Side-chain replacements in a minibinder against a NUDIX domain-containing protein

The target was a NUDIX domain-containing protein from the Rhizobium/Agrobacterium group.

Target sequence: MRGKVANQVGAICFRANPDRILEVLLITTRETHRWTIPKGWPIQGLQPHEVAEREAWEEAGVRGNAKKKPYGYYTYLKRIKNNRSIQCVVQAHLLQVKKVRFTFPECRERVLIWLPPTEASSRVPERQLKSLISGLDAKFSSGDTGK

Starting binder sequence: MLSIELVAKHIWMITLRRGGATYRIIFNALAYKSKEELKEVQKAYVKEFGPDLPDAELDSVVAGVDRQ

Folding the sequences together gives this model.
């Protein structure tokens, strides 16, 4: 029985071109077509960063290396049965993109968009997620995307 | 700049620039029941992220769907 805060893991997938212009991935939710990041429930036997990598693959066709250390957290209200809601905390991991595949498990159900961090921040509703995404520019301003 | 391309079997990508930013929207044609529905979705994304274009110009931009 879930009478407490639920936990999920998410992937903030990023890539940069030679000009150091970052792009971040957003995907649509299945039913309401709102923009979000790939995320899902913890998986027995997987560390959180491995869950982030799996969700990025399953929901967006993204392969890459997720940093083991969490980048940050955000919350949202998740609707559950009987018109109840629970607070869900998403542990977000940075995922440096290595490859993109156009055929992936949920490719018929998701629309993907790659866009700059400031634009991505404006498109998601959660205040803390906005801050995590917009913070990418400062985090990579030193010119090192491989840390 | 605005382009709509088939980047893989059934997979379309809209690339557009607005205010110095580049947007790349990727979607699967198999999510839609007809070419007409696909064209309307493409026009909706161009309207949301791209420049404000007259309907005739939007129709011309999405006409590539008929060629695929």
């Amino acid at each position: 029985m879930r009478g407490k805060v639920a936990n999920q893991v998410g992937a903030i997938c990023f890539r940069a071109n030679p000009d150091r212009i970052l792009e971040v991935l957003l995907i649509t939710t299945r039913e309401t077509h709102r923009w979000t990041i790939p995320k899902g429930w913890p998986i027995q036997g997987l560390q959180p960063h491995e869950v982030a990598e799996r969700e990025a693959w399953e929901e967006a066709g993204v392969r890459g290396n997720a940093k083991k250390k969490p980048y940050g957290y955000y919350t949202y209200l998740k609707r559950i049965k009987n018109n109840r809601s629970i607070q869900c905390v998403v542990q977000a991991h940075l995922l440096q993109v290595k490859k993109v595949r156009f055929t992936f498990p949920e490719c018929r159900e998701r629309v993907l968009i790659w866009l700059p961090p400031t634009e991505a921040s404006s498109r998601v509703p959660e205040r803390q997620l906005k801050s995590l995404i917009s913070g990418l520019d400062a985090k990579f301003s030193s010119g090192d995307t491989g840390k | 700049m605005l382009s709509i391309e088939l980047v893989a079997k059934h997979i379309w990508m809209i690339t557009l620039r607005r205010g110095g930013a580049t947007y790349r929207i990727i979607f699967n044609a198999l999510a839609y029941k007809s070419k007409e529905e696909l064209k309307e979705v493409q026009k909706a994304y161009v309207k949301e992220f791209g420049p404000d274009l007259p309907d005739a110009e939007l129709d011309s931009v999405v006409a590539g769907v008929d060629r695929q």

Nothing was measured at the bench; all structures and effects on binding were a model's predictions.

Mutant 1. A8V was made in the starting binder, which served as the first parent sequence, meaning the best design so far. A8, in the binder's first strand, only grazed target F102. In comparison to the parent sequence, the binder carrying A8V showed essentially no change in predicted affinity, and the replacement was dropped. Valine rested more fully against the F102 ring, but this extra nonpolar contact seemed to be worth little.

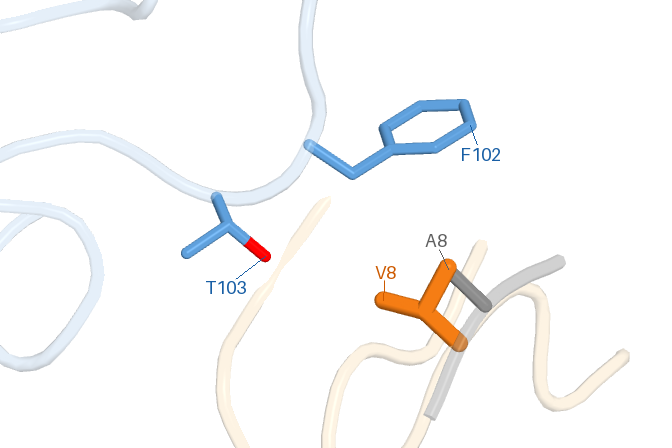
Binder replacement A8V near target F102 and T103, with the old side chain in gray, the new one in orange and target residues in blue. In every panel, a dashed line is a polar contact in that particular model; only those that persist from model to model count as bonds in the text.

Mutant 2. N28M replaced an asparagine in the binder's third strand that lay against target R108. Judged against the parent sequence, the mutant's predicted hold on the target was far looser, so N28 stayed. The binder could no longer be placed reliably on the target, leaving no new contacts to interpret. A short polar amide may have suited the surroundings of the arginine better than a long hydrophobic chain.

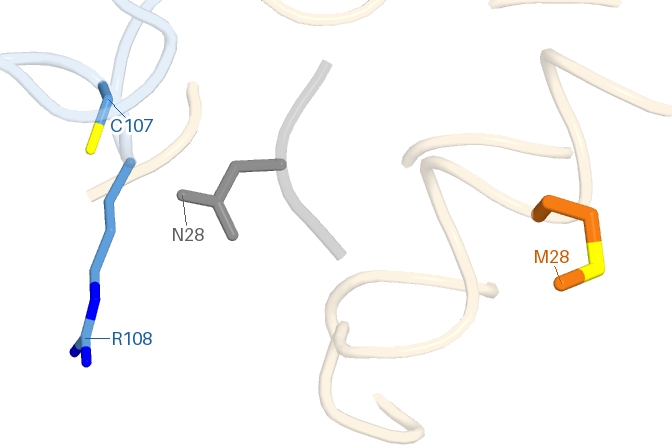
Binder replacement N28M, overlaid on the parent sequence's pose, with target C107 and R108.

Mutant 3. L30E put an acidic residue in a binder loop, where leucine had leaned on target R108. The calculations indicated that L30E strongly favored complex formation, and the mutant became the parent sequence. Glutamate kept the contact with R108 and added a salt bridge to it. The likely explanation was that its carbon stem could still lie along the arginine while its carboxylate complemented the positive charge, which leucine could not do.

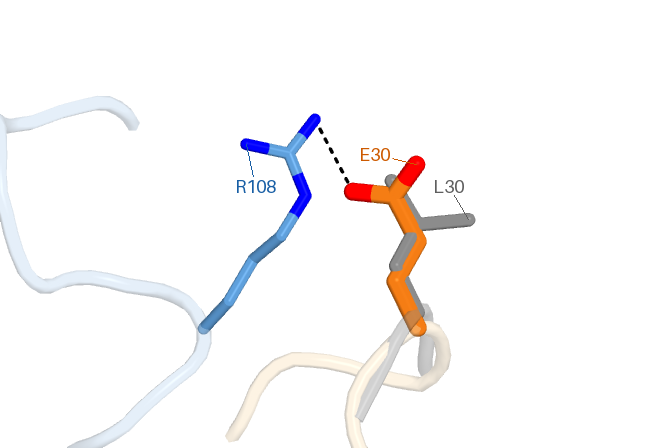
Binder replacement L30E beside target R108.

Mutant 4. I11F/A21K changed two binder strands at once. I11, in the second, touched target F102, while A21, in the third, sat against target P116. The computed affinity of this mutant, set against the parent sequence, came out far behind, and neither replacement was kept. No dependable bound arrangement emerged. Either the bulkier ring or the long, charged lysine could have disturbed the fit, and their effects could not be separated.

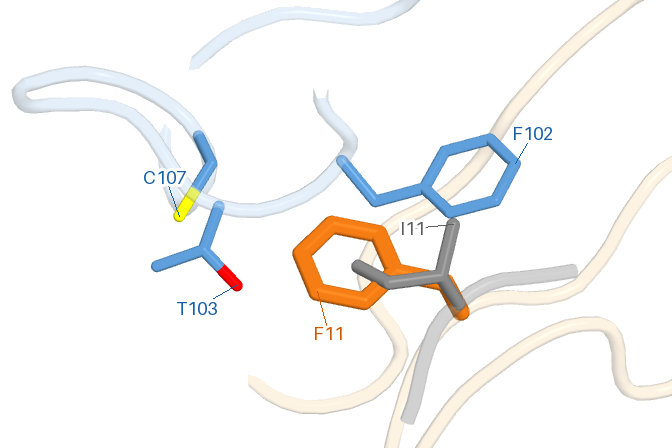
Binder replacement I11F with target F102, T103 and C107.

Mutant 5. T22I/E30M replaced a third-strand threonine that skimmed target E23, W114, L115 and P116, along with the loop glutamate paired with target R108. Carrying both, the binder was predicted to be greatly impaired in binding relative to the parent sequence, which was retained. I22 stayed at the fringe of the interface, now also brushing target N17, while M30 formed no salt bridge and scarcely reached R108. Binder A8 and F49 also lost their packing against target F102 and W35, respectively. Removing the charge was a plausible cause, given mutant 3, although T22I may have contributed.

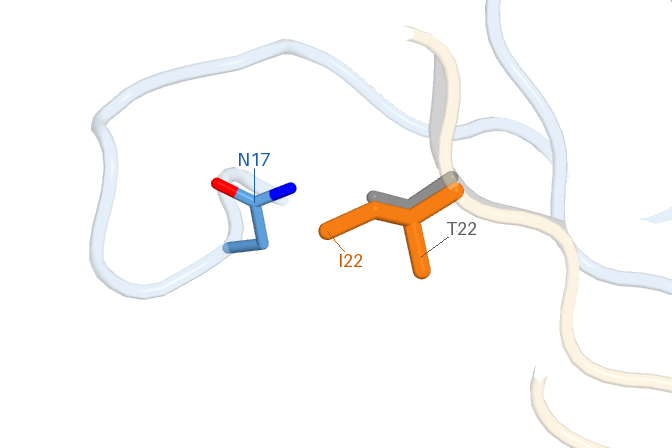
Binder replacement T22I near target N17.

Mutant 6. I11T exchanged the second-strand isoleucine that touched target F102 for a smaller, more polar residue. In the model, I11T appeared to improve binding to the target, and it joined L30E in the parent sequence. Threonine still rested on F102, so its contacts did not explain the gain. Both residues branch at the beta carbon, a shape that suits strands, and the smaller one may simply have fitted more easily.

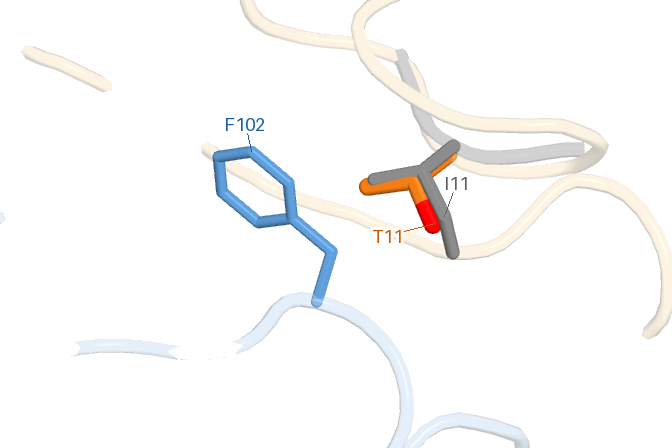
Binder replacement I11T beside target F102.

Mutant 7. E30R/Y45F reversed the charge of the loop residue lying against target R108 and removed the hydroxyl from a first-helix tyrosine that contacted target W35 and V111. Compared with the parent sequence, this binder showed a large loss of predicted affinity and was discarded. R30 still touched R108, bringing two positive charges together, and F45 kept V111 but lost W35. Repulsion would fit the earlier results at position 30, though the lost tryptophan contact could also have mattered.

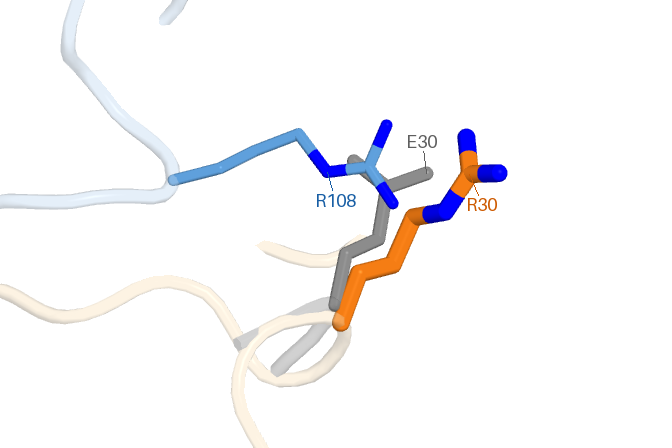
Binder replacement E30R beside target R108.

Mutant 8. A8D introduced a negative charge in the first strand, where alanine by now sat against target F102. The mutant's modelled hold on the target was neither clearly firmer nor looser than that of the parent sequence, and alanine stayed. Aspartate made only glancing contact with target F102 and T103. Together with A8V, this suggested that close packing at position 8 contributed little.

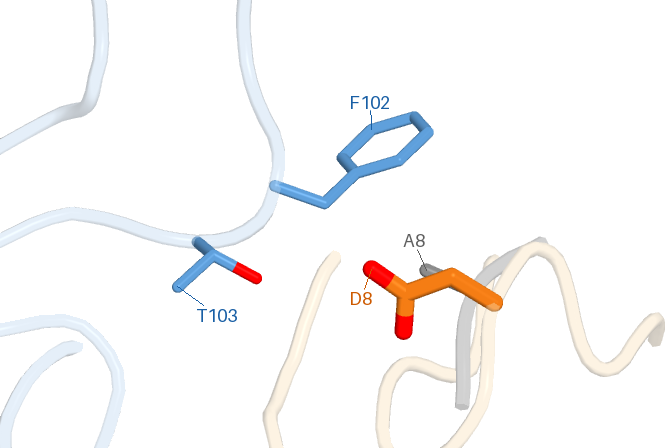
Binder replacement A8D with target F102 and T103.

Mutant 9. A8W replaced the same alanine, next to target F102, with the largest side chain. According to the calculations, A8W disfavored complex formation relative to the parent sequence, and it was not adopted. Tryptophan maintained the F102 contact and added a hydrogen bond to target T103, so the contacts alone did not account for the decline. Since valine and aspartate had been tolerated, the indole was perhaps too large to settle without strain.

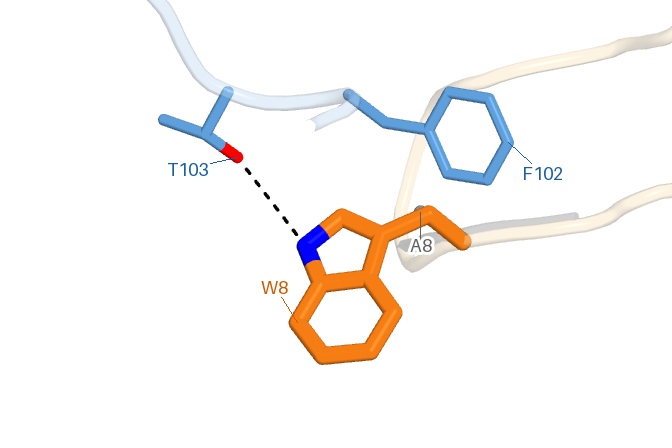
Binder replacement A8W with target F102 and T103.

Mutant 10. Y23K removed a third-strand tyrosine that lay across target I113, L115 and E119 and hydrogen-bonded to E119. Set against the parent sequence, the mutant's predicted affinity came out behind, so tyrosine was kept. Lysine still touched L115 and E119 and formed a salt bridge with the latter, but missed I113. Although binder I26 gained contact with target L112, binder A8, A21 and E30 lost their packing against target F102, P116 and R108, respectively. A new charge pair apparently could not substitute for the ring's broad surface.

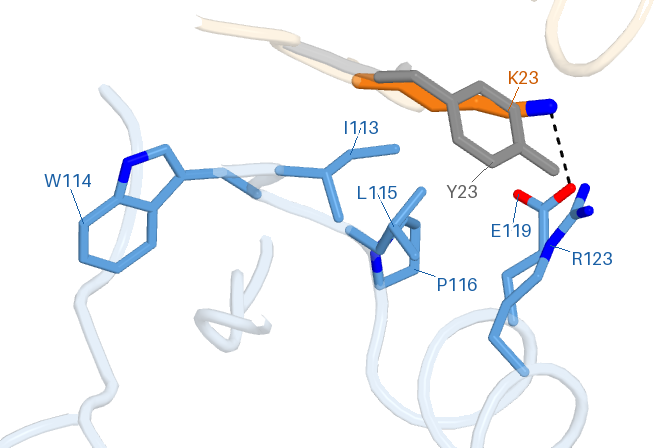
Binder replacement Y23K with target I113, W114, L115, P116, E119 and R123.

Mutant 11. T11W/F49W installed two tryptophans. Binder T11 had touched target F102, and F49, in the first helix, had nestled among target W35, I113 and R123. With this pair, the binder was severely impaired in computed binding, and the parent sequence stood. Both new side chains kept the old contacts, with W11 also reaching target F104 and C107, and W49 reaching target L115. Wider contact thus did not mean a better design; crowding at either site was possible, but neither replacement was tested alone.

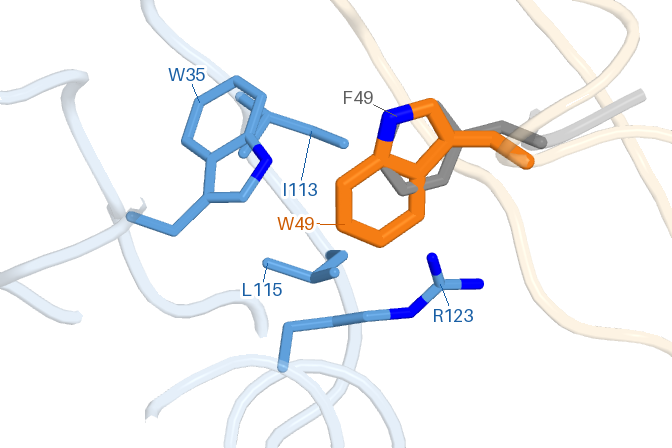
Binder replacement F49W among target W35, I113, L115 and R123.

Mutant 12. I26W enlarged a third-strand residue whose side chain met target F102 and whose backbone hydrogen-bonded to that of target L112. In the prediction, I26W appeared to impair binding greatly, and the parent sequence kept isoleucine. Tryptophan preserved both interactions and also pressed against L112, but binder Y23 lost its hydrogen bond to target E119. The bulky ring may have shifted the paired strands, with that distant loss being a symptom of the shift.

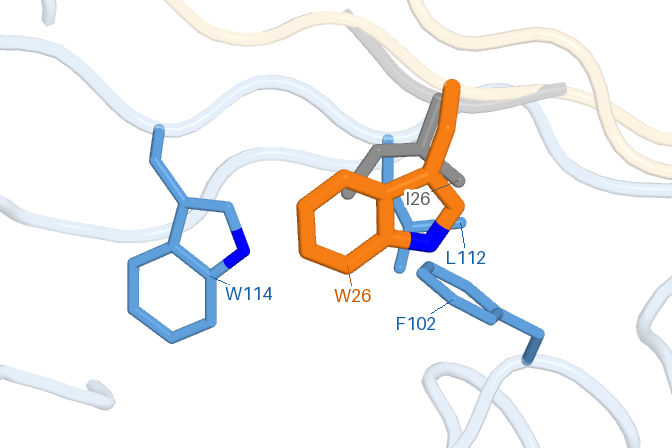
Binder replacement I26W with target F102, L112 and W114.

Mutant 13. R24K swapped one basic residue for another in the third strand. The arginine formed a salt bridge with target E23, sat near the like charge of target R15, and met target W114 through both packing and a backbone hydrogen bond. In comparison to the parent sequence, the binder carrying R24K showed about the same predicted affinity and was not carried forward. Lysine reproduced all these interactions, suggesting that none required arginine's guanidinium group.

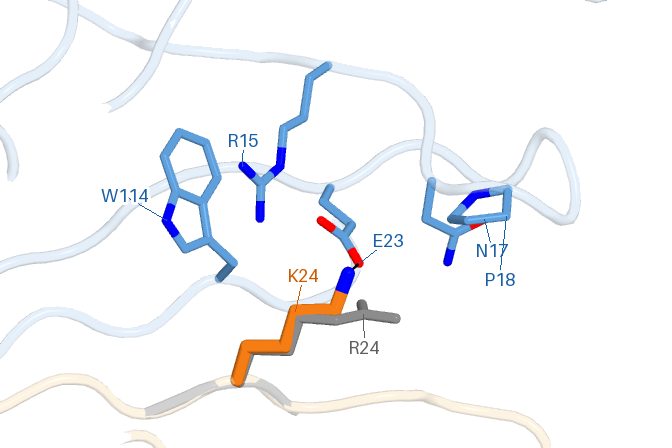
Binder replacement R24K with target R15, N17, P18, E23 and W114.

Mutant 14. V41A/G50A altered a first-helix valine and a loop glycine, neither of which made lasting contact with the target. Judged against the parent sequence, the mutant's computed hold was firmer, and both replacements were carried forward. Neither alanine engaged the target steadily, yet binder I26, N28 and A31 gained contacts with target L112, C107 and R108, respectively. Alanine favors helices more than valine and restricts the backbone more than glycine, so either replacement might have helped indirectly by adjusting the binder's fold.

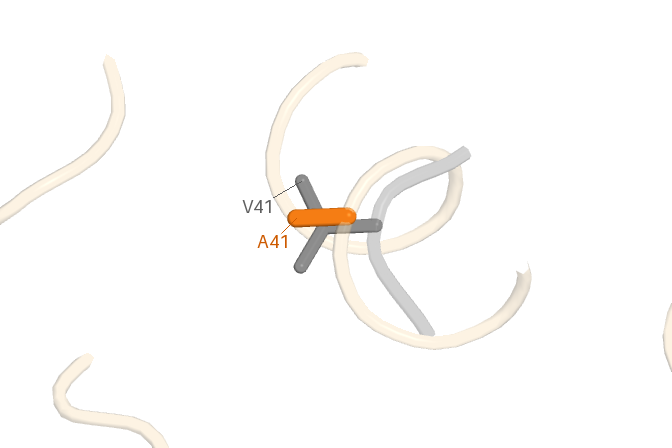
Binder replacement V41A, with no target residue near enough to be drawn.

Mutant 15. A21L lengthened the small third-strand side chain resting on target P116. The expected affinity of this mutant came out roughly even with that of the parent sequence, which remained in place. Leucine retained P116 and extended to target E119. There seemed to be room for a larger residue, but little reward for laying a hydrocarbon against a charged neighbor.

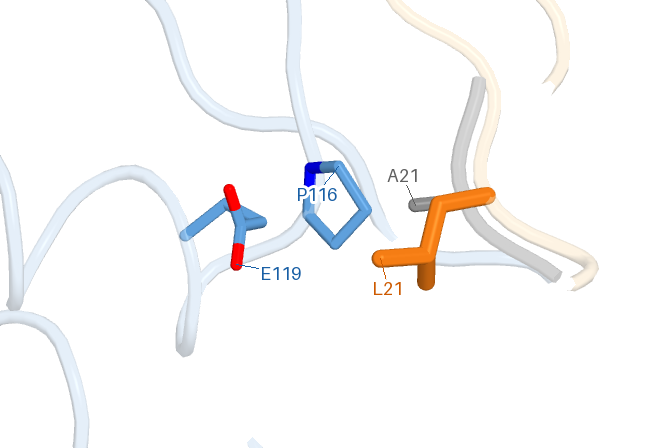
Binder replacement A21L with target P116 and E119.

Mutant 16. R24Y placed a neutral ring where binder arginine paired with target E23, lay close to target R15 and shared a backbone hydrogen bond with target W114. Carrying R24Y, the binder was essentially unchanged in predicted binding, and the parent sequence was retained. Tyrosine kept the backbone bond and lay against E23 and W114, giving up both the salt bridge and the like-charge pairing. These gains and losses may have cancelled out.

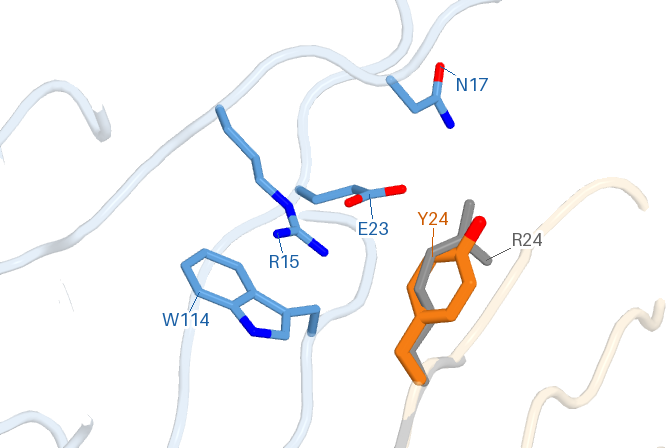
Binder replacement R24Y with target R15, N17, E23 and W114.

Mutant 17. Y23F removed the hydroxyl from the binder tyrosine that hydrogen-bonded to target E119 and covered target I113, L115 and E119. In the model, Y23F appeared to have no appreciable effect on binding, and the parent sequence stayed as it was. Phenylalanine lost the hydrogen bond but kept the packing. Read alongside Y23K, this implied that the ring mattered more than a polar link to E119.

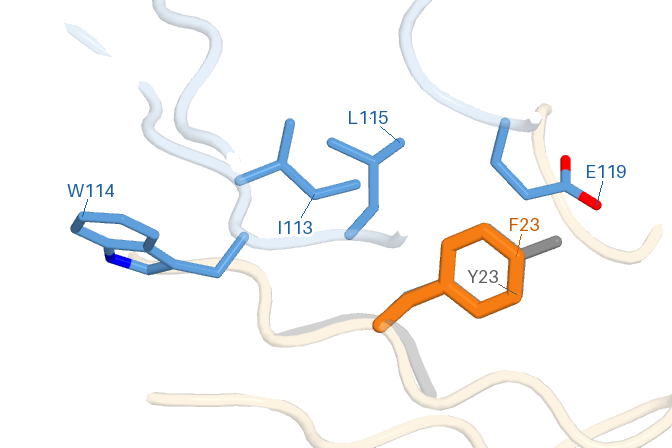
Binder replacement Y23F with target I113, W114, L115 and E119.

The best design overall carried I11T/L30E/V41A/G50A. It was predicted to bind far better than the starting binder, and its interface was modelled with confidence.

Final binder sequence: MLSIELVAKHTWMITLRRGGATYRIIFNAEAYKSKEELKEAQKAYVKEFAPDLPDAELDSVVAGVDRQ

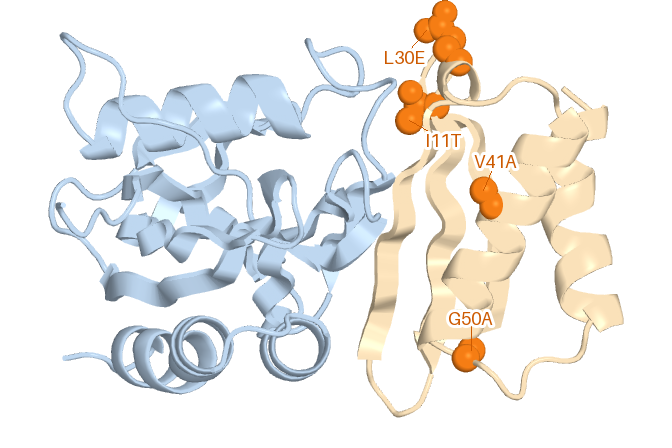
The whole final complex, with the target in pale blue, the binder in pale orange and side chains that differ from the start as orange spheres.

The predictions favored a binder whose third strand paired with the target backbone, through binder positions 24 and 26 and target W114 and L112. Along that strand, they favored an aromatic ring at position 23 over target I113 and L115, and isoleucine over tryptophan at position 26 beside target F102. Near target R108, they preferred asparagine to methionine at binder position 28 and, most clearly, glutamate at position 30. Compact threonine did best at position 11, and alanines at 41 and 50 helped when introduced together. Binder V7, I25, F27, A31, Y45, E48 and F49 completed the main contacts, with the three helix residues among them covering target T28, W35, V111, I113 and R123, though none of these positions was varied alone.

Binder positions 8, 21 and 24 tolerated some variety without predicted benefit. The replacements to avoid were tryptophan at 8 or 26, lysine at 23 and methionine at 28. Large aromatics at 11 and a neutral or positive residue in place of E30 were also suspect, although those mutants each carried a second replacement. Overall, the predictions favored complementing the charge of target R108 and keeping side chains modest in size around target F102.